The target is a DUF2383 domain-containing protein from Eubacteriales, possibly just one domain of it.

Target sequence: MKTSFEAMNEILKGEHMAINQYQAYIDTLADGPLRNHLAAILSDHKDHATRIAFYIQTSGGKADEGSGLAGIMADWKTRLGNMRGVEPIDMLDKLYDGEDKGLARAVQYSEDFLNSSEKEVLEPIFANEHDHLKQLENLRNGLYNNI

Starting binder sequence: KKILKKAFRAFKRAYMNILFALRDAMYAIYQKVKGTKAGKKLVKFYLKLYDKLKKIYNKISRRFERLIRRA

Predicted starting complex, target first:
Amino acid sequence: MKTSFEAMNEILKGEHMAINQYQAYIDTLADGPLRNHLAAILSDHKDHATRIAFYIQTSGGKADEGSGLAGIMADWKTRLGNMRGVEPIDMLDKLYDGEDKGLARAVQYSEDFLNSSEKEVLEPIFANEHDHLKQLENLRNGLYNNI
Amino acid sequence: KKILKKAFRAFKRAYMNILFALRDAMYAIYQKVKGTKAGKKLVKFYLKLYDKLKKIYNKISRRFERLIRRA
């Protein structure tokens, strides 16, 4: 059985996975509106991670921000080295897939394990991440319609 | 070879449009049932459906990639 702190830490890990994925793609993109837009979404995910960790640490829990994240960071550094030739539209599709599944999994953890106080912390975060999905859809459709 | 690449791009576009529509529908329904037993079931159903669609997408994508490589 997962405790609510364990579930909050799984959601926090999901935010760090998103941070590393966005950073890896941003690092390969040329300066421009697409890069800037993804950087804004990355900034949101960093804020979400900060707020979740703050709640855990001020509620008597231990936030998993240390060695548990090292594998995620190492994996994305390897993927960054192998990203030669990846097209921006493929990046947007992969970012959408990851954020959609990650958000659905985080919502599942919230429904299954979180108390009312924890759900209140996550509710605006989940709404913002739903908006990220709409933003990624709009960006992708703009690129794809220029066949 | 160009025809296969164009067909693959069209397939990717169709897949993502299905995902967009599916997620929008599920989000709208979820907002009505969140915090209930039905809401828990809906999220689990969505995750299962997502995984099934992804498996189909990956299978078709591998077939396209093989055909393009041969051409």

All structures and binding effects described here are computed predictions, not measurements.

## Variant 1: V43S

Q: The binder's Val43, in helix 2, packs against the target's Val107 and Gln108. What does V43S do?

A: The modelled interface deteriorates sharply. Ser43 reaches only Gln108, and binder Asp24 loses its salt bridge to target Lys134. A small polar side chain probably covers this patch poorly.

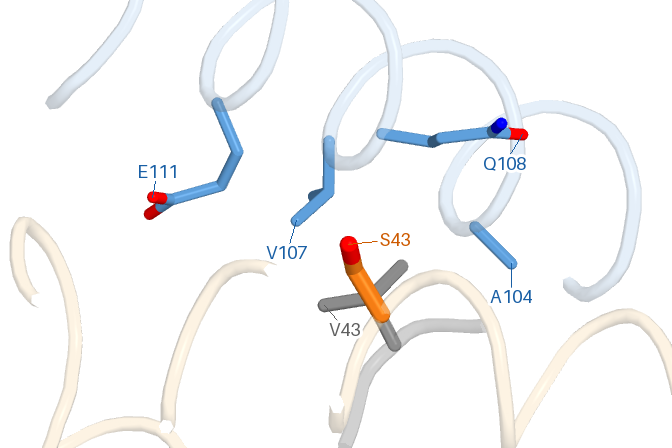
V43S beside target Val107 and Gln108, with the old side chain gray, the new one orange and target residues blue. Here and below, any dashes link polar atoms that lie close in one sampled model; the description keeps to bonds found in a majority of the models.

## Variant 2: K34A and Y46S

Q: In the binder, loop residue Lys34 forms a salt bridge with target Glu123, while Tyr46 in helix 2 hydrogen-bonds to target Asp100 and packs on it and Ala104. What follows from K34A with Y46S?

A: The modelled interface deteriorates severely, with no reliable placement of the binder. Losing either the charge or the ring could be responsible.

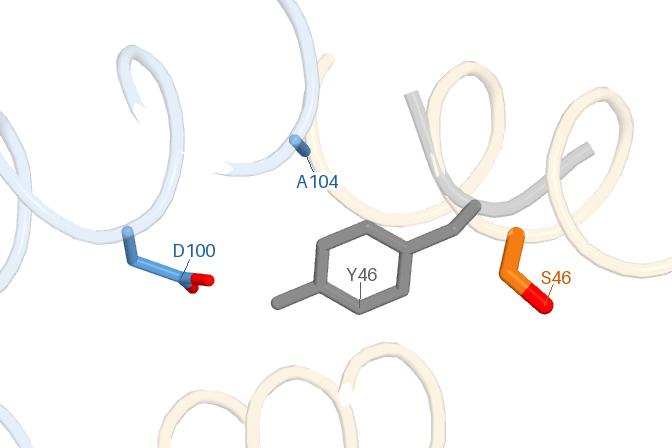
Y46S overlaid on the starting pose, near target Asp100 and Ala104.

## Variant 3: M16K

Q: Binder Met16, in helix 1, rests against target Asp93, Tyr96 and Arg140. How does M16K fare?

A: The modelled interface deteriorates. Lys16 gains a salt bridge to target Asp97 and a hydrogen bond to the Asp93 backbone, but leaves Tyr96. Nonpolar packing on that ring may be worth more than the new polar contacts.

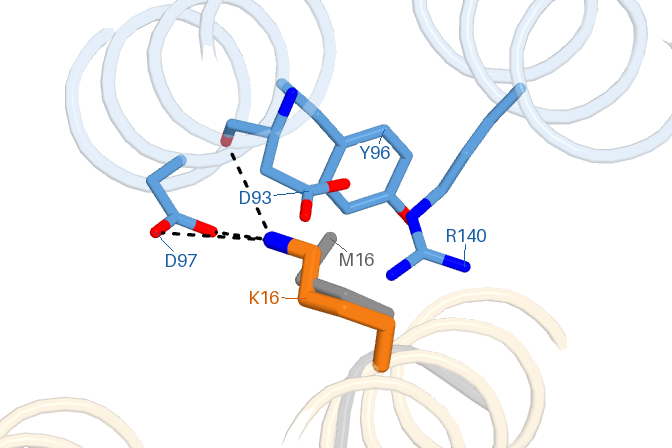
M16K among target Asp93, Tyr96, Asp97 and Arg140.

## Variant 4: Y57K

Q: Binder Tyr57, in helix 2, has no lasting contact with the target. Does Y57K matter?

A: The modelled interface improves, and this variant becomes the current lead. Lys57 makes no lasting contact either. Elsewhere, binder Leu19 now packs on target Tyr96, while binder Arg13 leaves target Tyr144. The contacts offer no clear explanation.

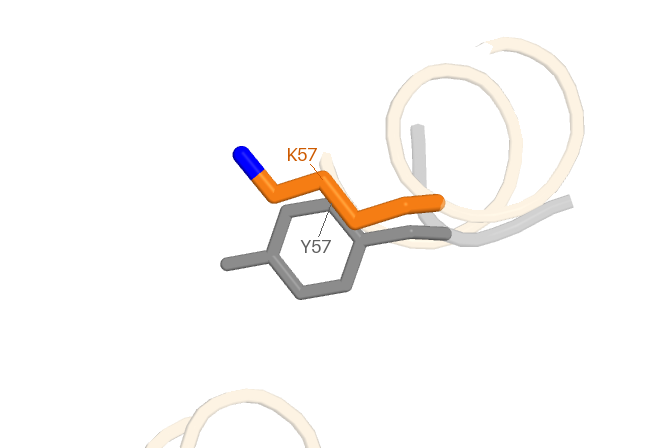
Y57K, with no target residue near enough to draw.

## Variant 5: V43I

Q: Binder Val43 sits against target Val107 and Gln108. What happens with V43I?

A: The modelled interface is essentially unchanged from the current lead. Ile43 keeps both contacts and adds target Ala104. Taken with the serine result, this suggests that a branched nonpolar group matters here, while extra bulk adds little.

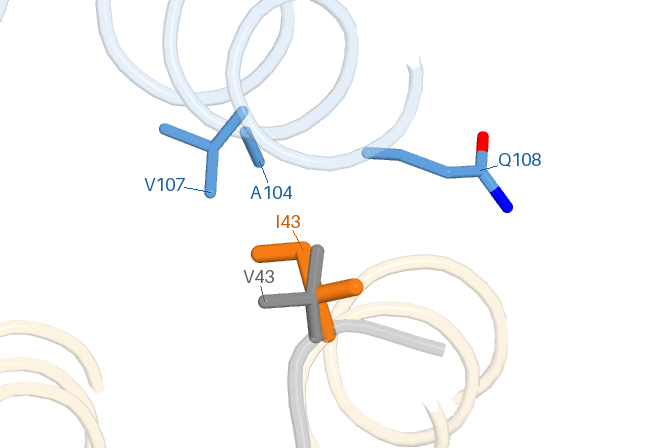
V43I beside target Ala104, Val107 and Gln108.

## Variant 6: D24E and K40T

Q: Binder Asp24, in helix 1, pairs with target Lys134 but lies near the like-charged Glu137. Binder Lys40, in helix 2, packs on target Glu111. What do D24E and K40T do together?

A: The modelled interface holds steady. Glu24 keeps both the salt bridge and the acidic neighbour, while Thr40 only grazes target Glu111 and Asp112. Lys40's packing appears dispensable, at least in this combination.

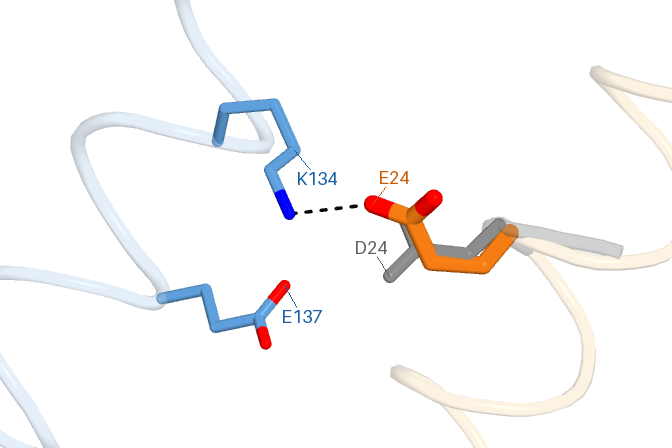
D24E near target Lys134 and Glu137.

## Variant 7: F20K and K34E

Q: Binder Phe20, in helix 1, packs on target Tyr96, Glu137 and Arg140, and binder Lys34 pairs with target Glu123. What comes of F20K with K34E?

A: The modelled interface deteriorates drastically, and no dependable pose emerges. Glu34 would face another acid, and Lys20 would bring positive charge near Arg140. Either could do harm.

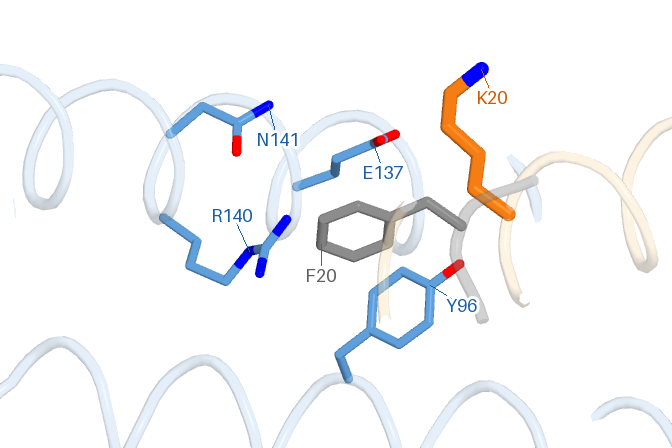
F20K with target Tyr96, Glu137, Arg140 and Asn141.

## Variant 8: L19R and F20D

Q: Leu19 and Phe20, neighbours in the binder's helix 1, both touch target Tyr96, and Phe20 also meets Glu137 and Arg140. How do L19R and F20D fare?

A: The modelled interface deteriorates. Arg19 forms salt bridges with target Asp93 and Asp97, while Asp20 pairs with Arg140 and hydrogen-bonds to Tyr96. However, each nears a like charge (Arg140 and Glu137, respectively), and binder Met16 loses Tyr96. This patch seems to prefer nonpolar cover, though the two swaps cannot be judged separately.

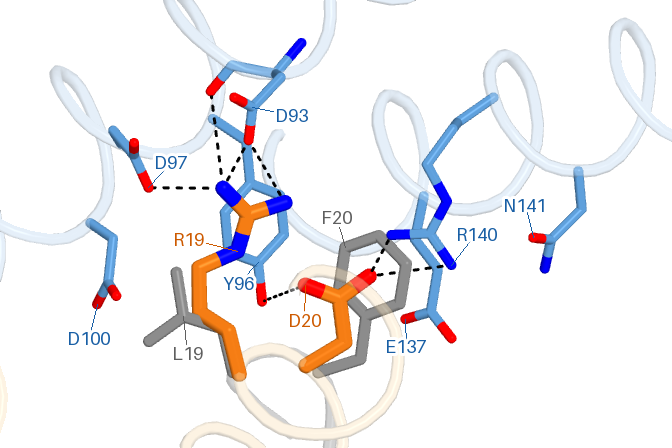
L19R and F20D among target Asp93, Tyr96, Asp97, Glu137 and Arg140.

## Variant 9: K34S and Y46I

Q: Binder Lys34 pairs with target Glu123, and binder Tyr46 contacts target Asp100 and Ala104. What is the effect of K34S with Y46I?

A: The modelled interface deteriorates badly, leaving the binder's position uncertain. Isoleucine cannot supply tyrosine's hydrogen bond, but the missing lysine might account for the result by itself.

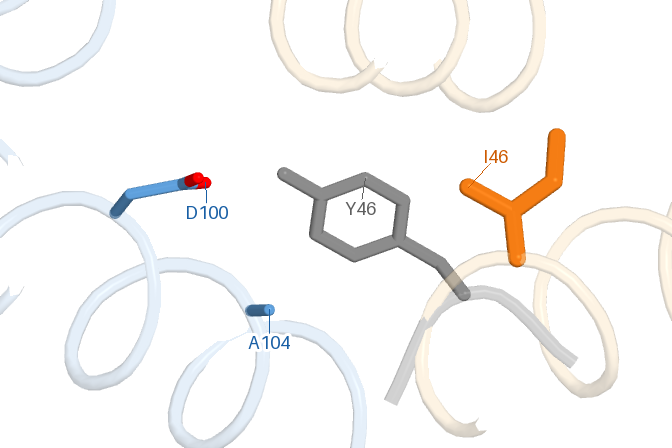
Y46I overlaid on the current lead's pose, near target Asp100 and Ala104.

## Variant 10: K34N

Q: What happens when binder Lys34, the partner of target Glu123, changes alone through K34N?

A: The modelled interface deteriorates sharply, again without a trustworthy pose. The salt bridge is probably an anchor that short, neutral asparagine cannot replace. Because the earlier Tyr46 swaps and F20K all came with a loss of Lys34, their own effects remain unknown.

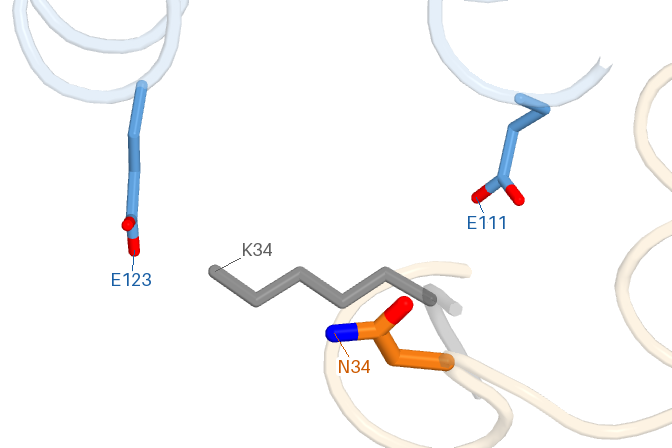
K34N overlaid on the current lead's pose, near target Glu111 and Glu123.

## Variant 11: Y15E and K54R

Q: Binder Tyr15, in helix 1, brushes target Asp97, with which binder Lys54, in helix 2, forms a salt bridge. What do Y15E and K54R bring?

A: The modelled interface deteriorates greatly. Glu15 has no lasting target contact, and Arg54 hardly reaches Asp97. A new acid near an acidic surface may be costly, but neither swap is tested alone.

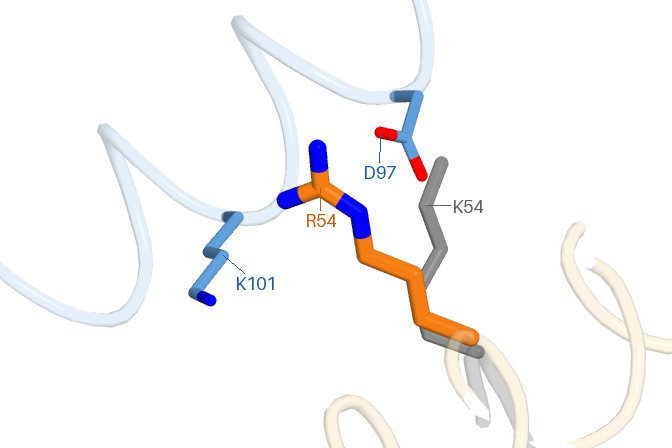
K54R near target Asp97 and Lys101.

## Variant 12: R13N and G39A

Q: Binder Arg13, in helix 1, hydrogen-bonds to target Asn141 and lies near the like-charged Arg140. Binder Gly39, in helix 2, just skims target Glu111. What results from R13N with G39A?

A: The modelled interface improves, so this variant, which retains Y57K, becomes the current lead. Asn13 hydrogen-bonds to Arg140 and packs on target Tyr144, while Ala39 packs on Glu111. Binder Arg23 switches its salt bridge from target Asp100 to Glu137, and binder Asp24 loses its bridge to Lys134. Reduced repulsion, added packing and alanine's preference for helices could all contribute.

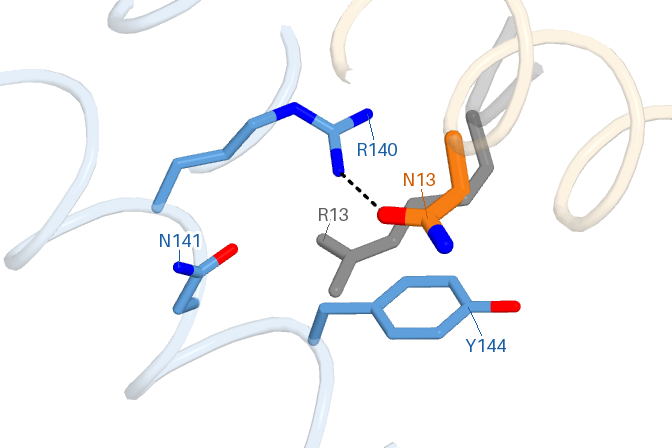
R13N beside target Arg140, Asn141 and Tyr144.

## Variant 13: K54H

Q: Binder Lys54 packs on target Asp97 and pairs with its charge. How does K54H compare?

A: The modelled interface stays about the same, although His54 scarcely touches Asp97. This salt bridge appears optional, so its loss alone is unlikely to explain variant 11.

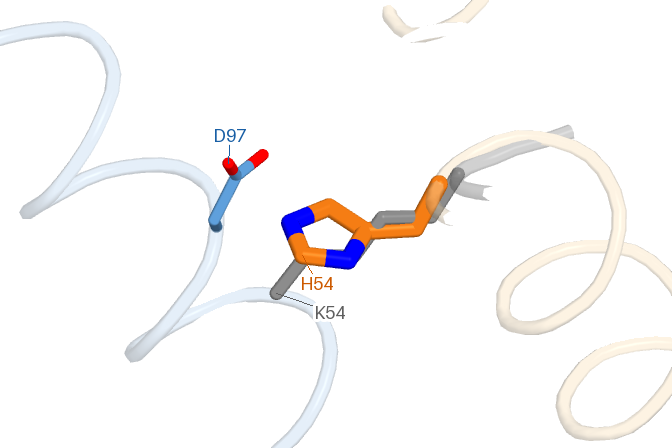
K54H near target Asp97.

## Variant 14: L47M

Q: Binder Leu47, in helix 2, lies against target Ala104, Arg105 and Gln108. What does L47M do?

A: There is no real change in the modelled interface. Met47 touches the same residues, suggesting that either nonpolar side chain can cover this surface.

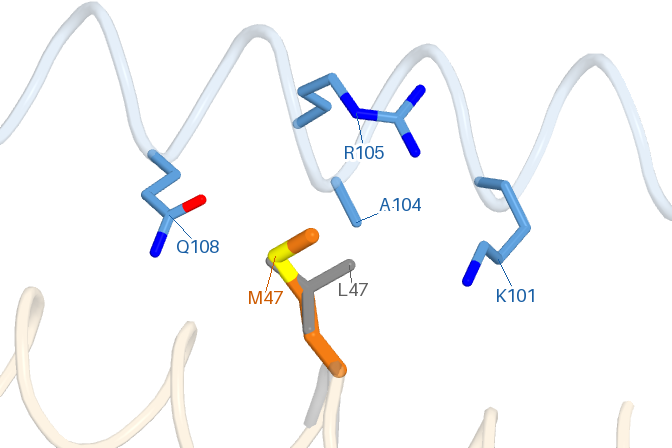
L47M beside target Ala104, Arg105 and Gln108.

## Variant 15: Y30V and K44F

Q: Binder Tyr30, in helix 1, packs on target Val107 and Glu111 and hydrogen-bonds to the latter. Binder Lys44, in helix 2, grazes target Gln108. How do Y30V and K44F fare?

A: The modelled interface deteriorates steeply. Val30 makes no lasting target contact, binder Ala39 loses Glu111, and Phe44 remains peripheral. Losing tyrosine's reach and hydroxyl is the likelier cause, though it is not isolated.

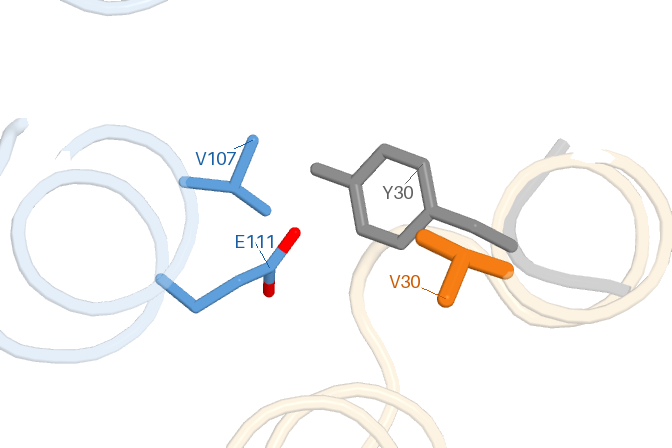
Y30V near target Val107 and Glu111.

## Variant 16: Y50R

Q: Binder Tyr50, in helix 2, hydrogen-bonds to target Asp97 and packs on it, Asp100 and Lys101. What follows from Y50R?

A: The modelled interface is about level with the current lead's. Arg50 forms salt bridges with both aspartates and still packs on Asp100 and Lys101. Charge pairing seems to compensate for the lost ring without surpassing it.

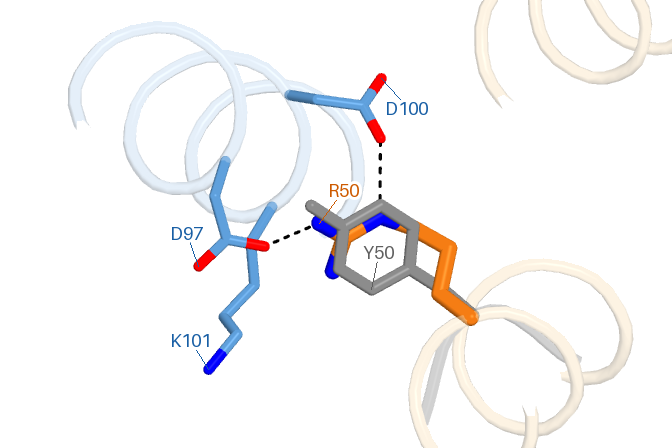
Y50R among target Asp97, Asp100 and Lys101.

## Variant 17: R23Q and Y30I

Q: Binder Arg23, in helix 1, packs on target His130 and Leu133 and pairs with Glu137, while binder Tyr30 contacts target Val107 and Glu111. What do R23Q and Y30I do?

A: The modelled interface deteriorates heavily, and the binder adopts a different pose. Gln23 now meets the target's Ser43 and Lys46, and Ile30 meets its Thr50, Ala53, Phe54 and Gln57. Removing both sets of polar contacts probably weakens the predicted preference for the original site.

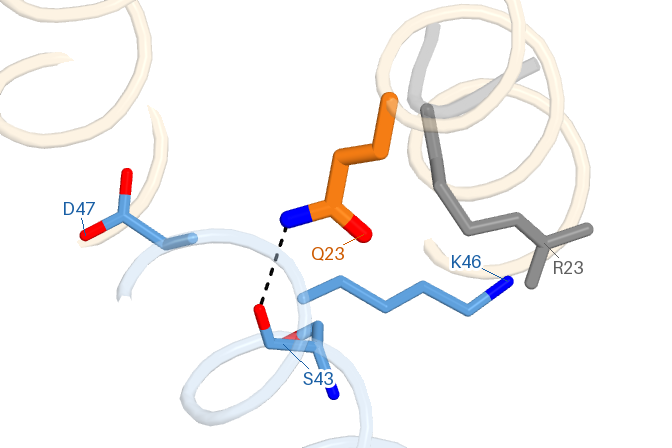
R23Q near target Ser43, Lys46 and Asp47, with the earlier binder overlaid on the variant's pose.

## The overall lead

The best design is variant 12, carrying Y57K, R13N and G39A. Its modelled interface is greatly improved over the start and is predicted with confidence.

Final binder sequence: KKILKKAFRAFKNAYMNILFALRDAMYAIYQKVKGTKAAKKLVKFYLKLYDKLKKIKNKISRRFERLIRRA

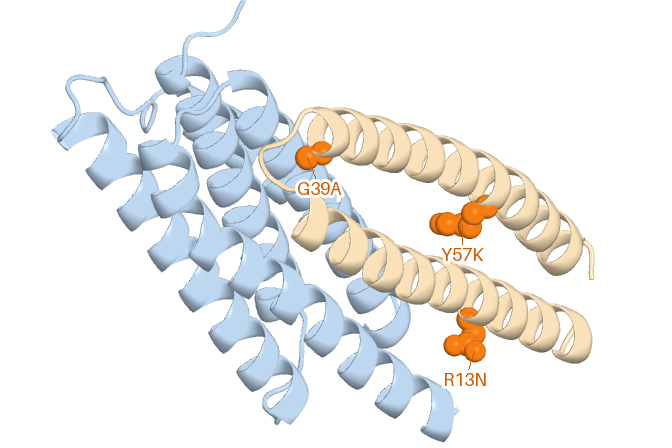
The final complex, with the target pale blue, the binder pale orange and side chains that differ from the start as orange spheres.

## What this target wants

The predictions favor a lysine at binder position 34, facing target Glu123, and nonpolar packing around target Tyr96 from binder Met16 and probably Leu19 and Phe20. Along the target's Ala104 to Gln108 stretch, they favor valine or isoleucine at binder position 43 and leucine or methionine at 47.

Binder Tyr30, Arg23 and Tyr46 combine packing with polar contacts and look worth keeping, though none is changed alone. Binder position 50 accepts tyrosine or arginine, and 54 accepts lysine or histidine. The predictions also favor Asn13 and Ala39 as a pair, and Lys57 for reasons that remain unclear.

They weigh against removing Lys34, putting serine at binder position 43, or trading nonpolar contacts around target Tyr96 for charges, even when new salt bridges form.